Q: The target is a restriction system protein, Mrr-like N-terminal domain-containing protein, from Bacteria candidate phyla, possibly just one domain of it: MQKNSTKIANFSVNDLILFCIHSIVLNSEQCSFERLVKECFTLFPDTLKFSRYPIWPDSRKLDRPLRALRSEKLIIGDSKNYFILTKTGEEKALEVAKSLRQGKLL

The starting antibody Fv, numbered sequentially along each chain, is: VH: EVQLVQSGAEVKKPGESLKISCKGSGYDFEFSATSWVRQMPGKGLEWMGFIVPFIDTINYAPSFQGQVTISADKSISTAYLQWSSLKASDTAMYYCARKPGYGGSLAFASWGQGTLVTVSS VL: DIQMTQSPSSLSASVGDRVTITCRASQSISMFLAWYQQKPGKAPKLLIYAASNLESGVPSRFSGSGSGTDFTLTISSLQPEDFATYYCQQTYNTPSTFGQGTKVEIK

The two are predicted to dock like this:
Amino acid sequence: MQKNSTKIANFSVNDLILFCIHSIVLNSEQCSFERLVKECFTLFPDTLKFSRYPIWPDSRKLDRPLRALRSEKLIIGDSKNYFILTKTGEEKALEVAKSLRQGKLL
Amino acid sequence: EVQLVQSGAEVKKPGESLKISCKGSGYDFEFSATSWVRQMPGKGLEWMGFIVPFIDTINYAPSFQGQVTISADKSISTAYLQWSSLKASDTAMYYCARKPGYGGSLAFASWGQGTLVTVSS
Amino acid sequence: DIQMTQSPSSLSASVGDRVTITCRASQSISMFLAWYQQKPGKAPKLLIYAASNLESGVPSRFSGSGSGTDFTLTISSLQPEDFATYYCQQTYNTPSTFGQGTKVEIK
């Protein structure tokens, strides 16, 4: 599933990252940090692109959002291993997915 | 309340076709993976494959690839497991199970009650 | 395919006993190991996911540990309702695979 949209301004970066984690896990993949960077850059490149090198993701832009998601208990794990959604995290990711579909951004 | 309700027990002869069903409720069926698991009489559990309707993904265990067809109808929140030509060795209990998006990529938090399929001459 | 080997295949125990069941993977599966309980004629029930995380509604006497290739399910004080067959499952890679099961019986 790959979407690119300039009309994602109604969604926080945290919500989009949570959606990406969910998308990876739905595909029965493990959500490593590198896999998450790829998914987020593929689906939402404007959230991660370098200003000077827009074909490359700036993975540093995930640091604060991932801390926020862990603090909200929506995910567990860390960048050296894997991220796993909590039950609450899945519920939130589903809300985001439905909202993205309703907004025709998927 | 999450529920998966399977179609009833089947008694069939070798060579016959069969399609069994699994209806999910209490969760978003389209955005969940539904797996099928076989348990032969007196034996353990064997994962057969899964379907994720939202991304149109179907994945089969190698030993079941080409032996069964997994499908879904998201308008009625129902997954299917289908054989074109049953064998006596297909006699087993068949479970559907929901893989939630939490807790790991292939763990099964919710299970159907099972469908007993008996194939004999 | 990742092979999962459980030990023991069966055990006899009394109410109140501590029960330990082990599961070994043929290659590293990180923390992606689930434990299930199955009673005769019933569907399996998830107990533990991601090696050590207790599923909602599962009694705290159940615990899981391990990472990599060696994993353990522990029941700290066996109750009458815990007599069942237990399965581990690697949830790391397709095809997902189960251990052969461990039957816990009344002594």

A: All structures and binding outcomes here are predictions, with no experimental measurements behind them.

Q: Round 1 is heavy Y102R, in CDR-H3. Is predicted binding tighter, looser or the same?

A: Looser. The tyrosine lies against target L85, T86, K87 and E90, while the arginine variant cannot be placed reliably. Losing the ring and bringing positive charge near K87 may both hurt.

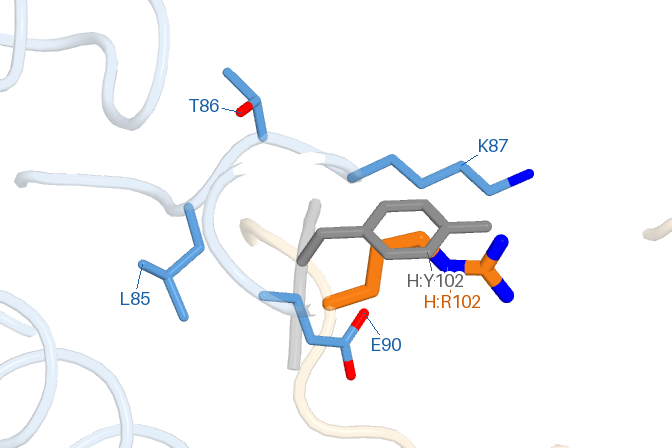
Heavy Y102R beside target L85, T86, K87 and E90, with the old side chain gray, the new one orange and target residues blue. In every panel, a dashed line is a polar contact in that particular model; the text goes by what most predictions agree on, which may be fewer bonds.

Q: Does light F32Q, in CDR-L1, come out better, worse or tied?

A: Worse, by prediction. The phenylalanine covers target loop residues Q30, Y82 and I84. Glutamine leaves the modelled complex uncertain, but a flexible amide is plausibly a poor substitute for a greasy ring here.

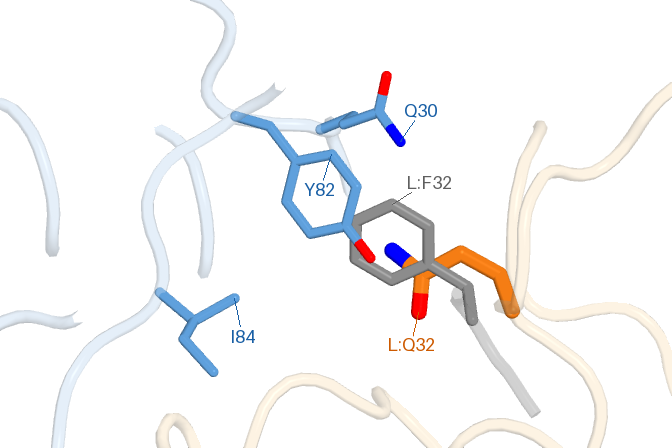
Light F32Q with target Q30, Y82 and I84.

Q: How would you characterise heavy G101L, in CDR-H3?

A: Improved predicted binding, so it enters the working design. Glycine offers only a backbone hydrogen bond to target E90. Leucine keeps that bond and rests against target H22, V25, L26 and E90, probably filling a partly hydrophobic space. Heavy K99 also switches its hydrogen bond from the target V25 backbone to S28, and heavy F31 reaches target K98.

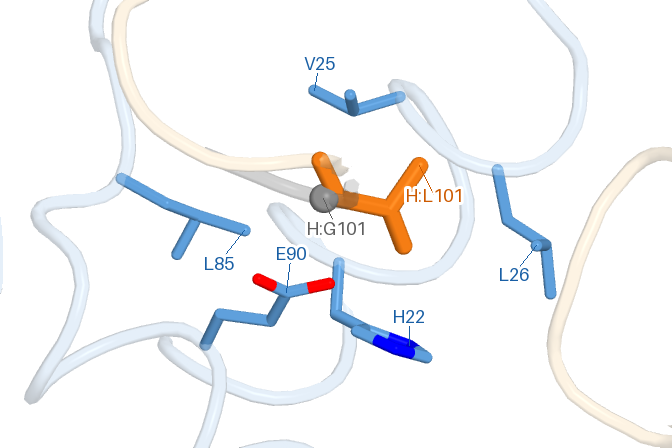
Heavy G101L with target H22, V25, L26, L85 and E90.

Q: What is the verdict on heavy L101F?

A: Far looser predicted binding, so leucine stays. No dependable structure shows what replaces its contacts with target H22, V25, L26 and E90. The space may accommodate leucine but not a larger, rigid ring.

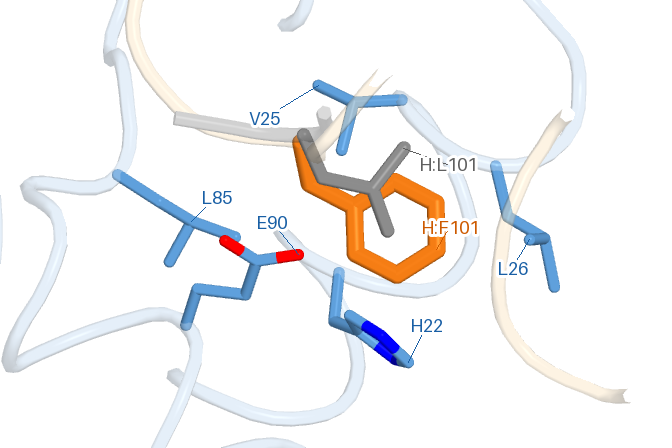
Heavy L101F with target H22, V25, L26, L85 and E90.

Q: Is heavy P100H, also in CDR-H3, better, worse or a tie?

A: Better in the prediction, and it is carried forward. Both residues only graze target E90, so direct contact does not explain it. Heavy L106 gains target V25 and heavy D28 settles against target K98, while heavy Y102 loses target L85 and E90, and heavy K99 eases off target S28. Replacing the rigid proline may let the loop sit differently.

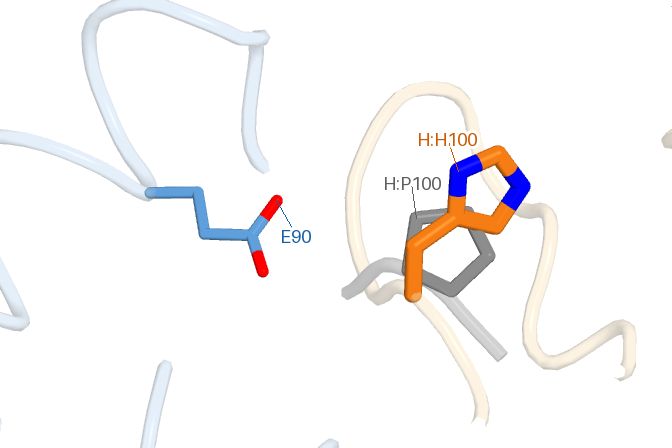
Heavy P100H with target E90.

Q: What happens to binding with heavy I55L, in CDR-H2?

A: It is predicted to improve, and the working design takes the mutation. Isoleucine merely brushes target S23, whereas leucine leans on target L26. Branching farther from the backbone seems to bring the same hydrophobic bulk to a better partner.

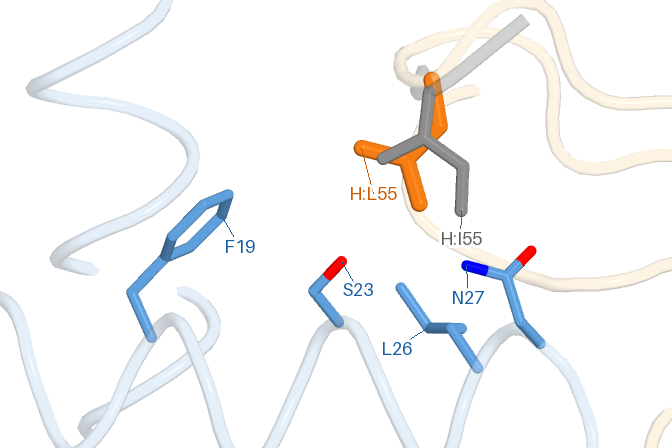
Heavy I55L with target F19, S23, L26 and N27.

Q: Tighter, looser or the same for heavy A33P, in CDR-H1?

A: About the same predicted binding, so alanine remains. Proline turns a marginal contact with target L26 into a fuller one, but heavy K99 loses its contact with L26 and its hydrogen bond to that residue's backbone. Gain and loss may cancel.

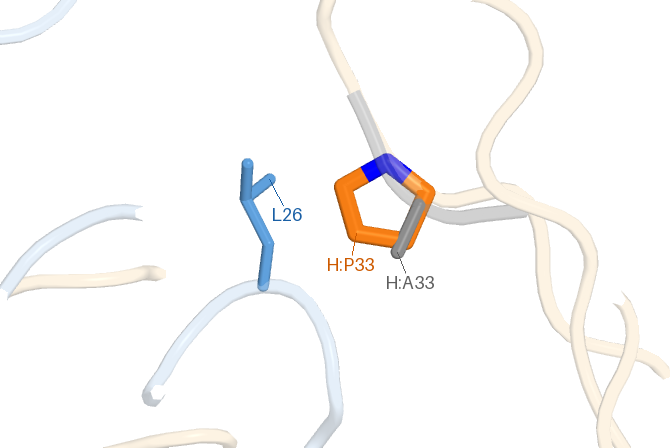
Heavy A33P with target L26.

Q: How would you tag light T91L, in CDR-L3?

A: Predicted worse. The backbone hydrogen bond to target Q30 survives, but heavy F54 and K99 lose contact with target L26, and heavy L106 with target S28, although heavy F54 gains target R101. The larger side chain may disturb how the two chains sit together.

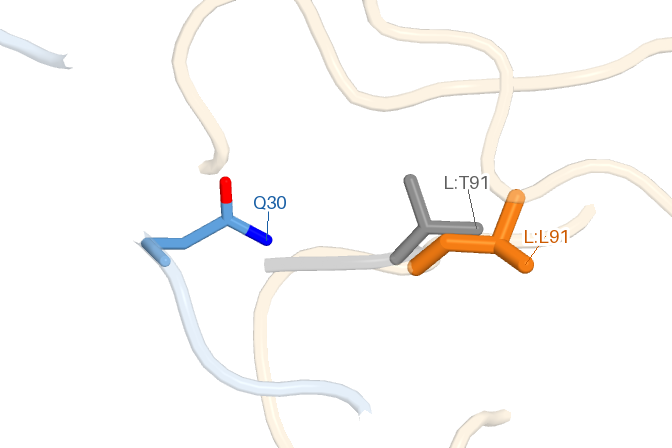
Light T91L with target Q30.

Q: And the outcome of light T91S?

A: Impaired predicted binding. Serine also keeps the bond to target Q30. Heavy F54 again trades target L26 for R101, while heavy L101 gains target H22 and a backbone bond to E90. Excess bulk cannot explain this one; threonine's methyl group may matter.

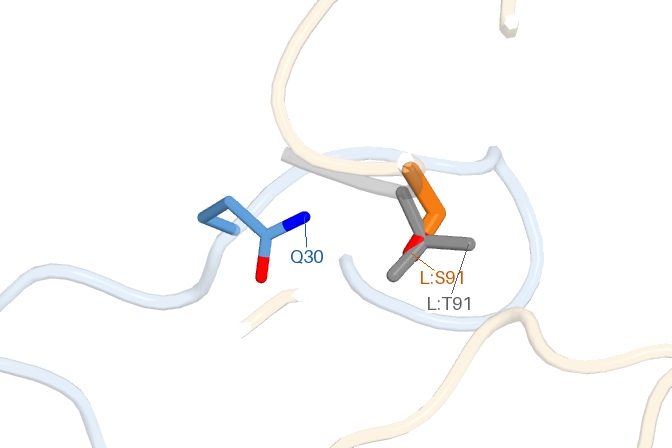
Light T91S with target Q30.

Q: Your verdict on light T91Q?

A: Looser, as modelled, so threonine stays. Glutamine loses the backbone bond and hardly reaches target Q30, though light Y92 picks up such a bond. Heavy K99 slips off target L26. With larger, smaller and polar replacements all behind, threonine's compact branched shape seems to suit the position, though the contacts do not establish why.

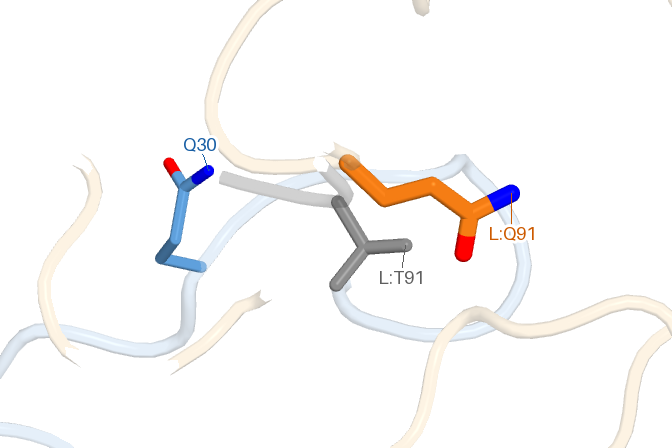
Light T91Q with target Q30.

Q: Better, worse or tied for heavy F31A, in CDR-H1?

A: Predicted far worse. The ring lies along a target helix, across L94, A97, K98 and R101, and alanine makes only glancing contacts. Heavy D28 shifts its salt bridge from target K98 to R101, and heavy F54 leaves target L26. The ring probably both covers hydrophobic surface and positions its neighbours.

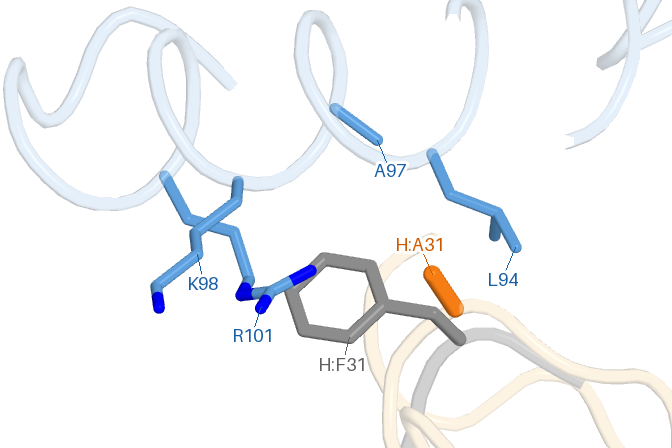
Heavy F31A with target L94, A97, K98 and R101.

Q: How does heavy F54L, in CDR-H2, affect binding?

A: Predicted binding is essentially unchanged, and phenylalanine is retained. The ring touches target F19, L26, A97 and L106; leucine touches target R101 and L106. Heavy L101 gains target H22 and a backbone bond to E90, which may compensate. This position appears to tolerate a smaller hydrophobic residue.

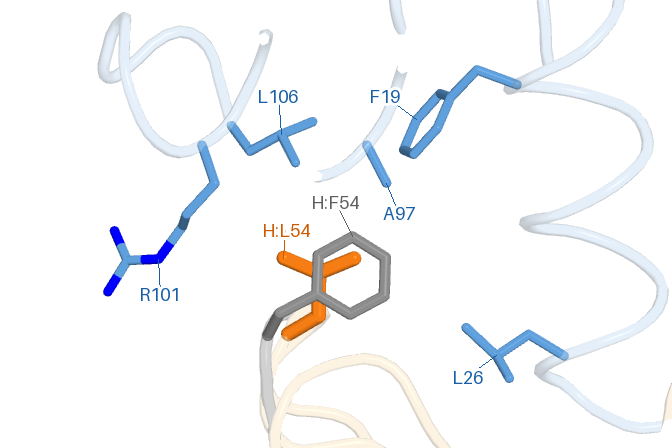
Heavy F54L with target F19, L26, A97, R101 and L106.

Q: Is heavy Y102I tighter, looser or the same?

A: Far looser, by prediction. In the working design tyrosine rests on target T86 and K87, while isoleucine holds only K87, and heavy K99 loses target L26. Together with the arginine result, this suggests that tyrosine's broad ring, perhaps with its hydroxyl, supplies something that neither length nor hydrophobicity alone replaces.

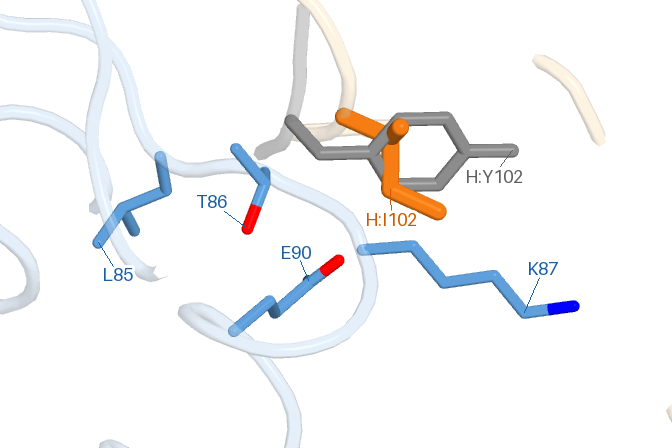
Heavy Y102I with target L85, T86, K87 and E90.

Q: Which tag fits heavy F31I?

A: Far worse, as computed. Isoleucine keeps target L94 and A97 but misses K98 and R101. As with alanine, heavy D28 moves its salt bridge to target R101 and heavy F54 loses target L26. The ring's reach over the long lysine and arginine side chains therefore seems important.

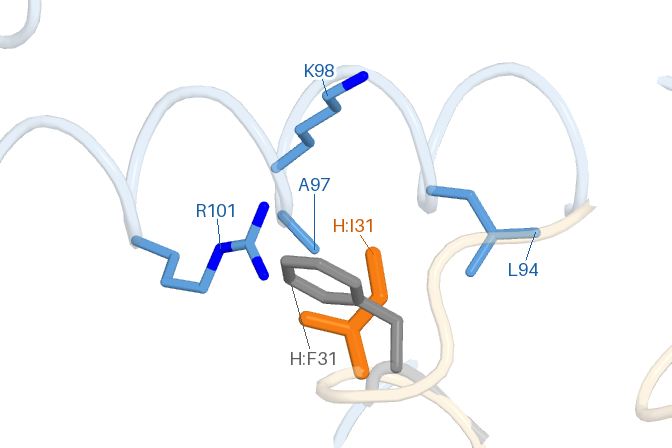
Heavy F31I with target L94, A97, K98 and R101.

Q: How would you characterise heavy D28R, in CDR-H1?

A: Greatly impaired predicted binding. Aspartate forms a salt bridge with target K98. Arginine still touches that lysine but puts two positive charges together, the likely cause. Heavy F54 also moves from target L26 to R101.

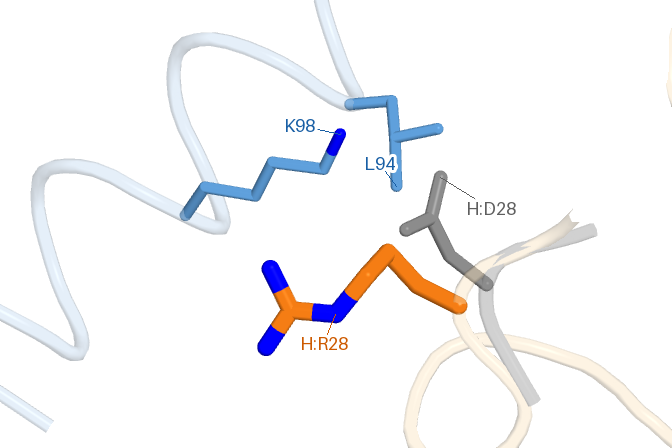
Heavy D28R with target L94 and K98.

Q: Which design is best overall?

A: The one carrying heavy G101L, P100H and I55L. It is predicted to bind far better than the start, with moderate confidence in the modelled interface. Its sequence is: VH: EVQLVQSGAEVKKPGESLKISCKGSGYDFEFSATSWVRQMPGKGLEWMGFIVPFLDTINYAPSFQGQVTISADKSISTAYLQWSSLKASDTAMYYCARKHLYGGSLAFASWGQGTLVTVSS VL: DIQMTQSPSSLSASVGDRVTITCRASQSISMFLAWYQQKPGKAPKLLIYAASNLESGVPSRFSGSGSGTDFTLTISSLQPEDFATYYCQQTYNTPSTFGQGTKVEIK

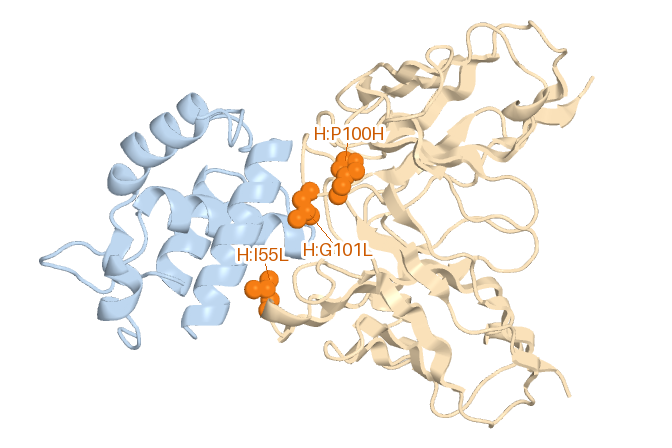
The whole final complex, with the target pale blue, the binder pale orange and side chains that differ from the start as orange spheres.

Q: What does this target want from a binder?

A: The predictions favor leucines at heavy 101 and 55, against the hydrophobic patch around target V25 and L26, and histidine over proline at heavy 100, probably for indirect reasons. They favor aromatic rings at heavy 31 over target L94 to R101, at heavy 102 against target T86 and K87, and at light 32 beside target Q30 and Y82. Target K98 suits an acidic partner at heavy 28. Heavy E30 pairs similarly with target R101, though no round tests it. Light 91 does best as threonine, its backbone bonded to target Q30, while heavy 33 and 54 allow some latitude.

The predictions argue against a phenylalanine at heavy 101, positive charge facing target K98 or K87, and replacing the rings at heavy 31, heavy 102 or light 32 with non-aromatic side chains.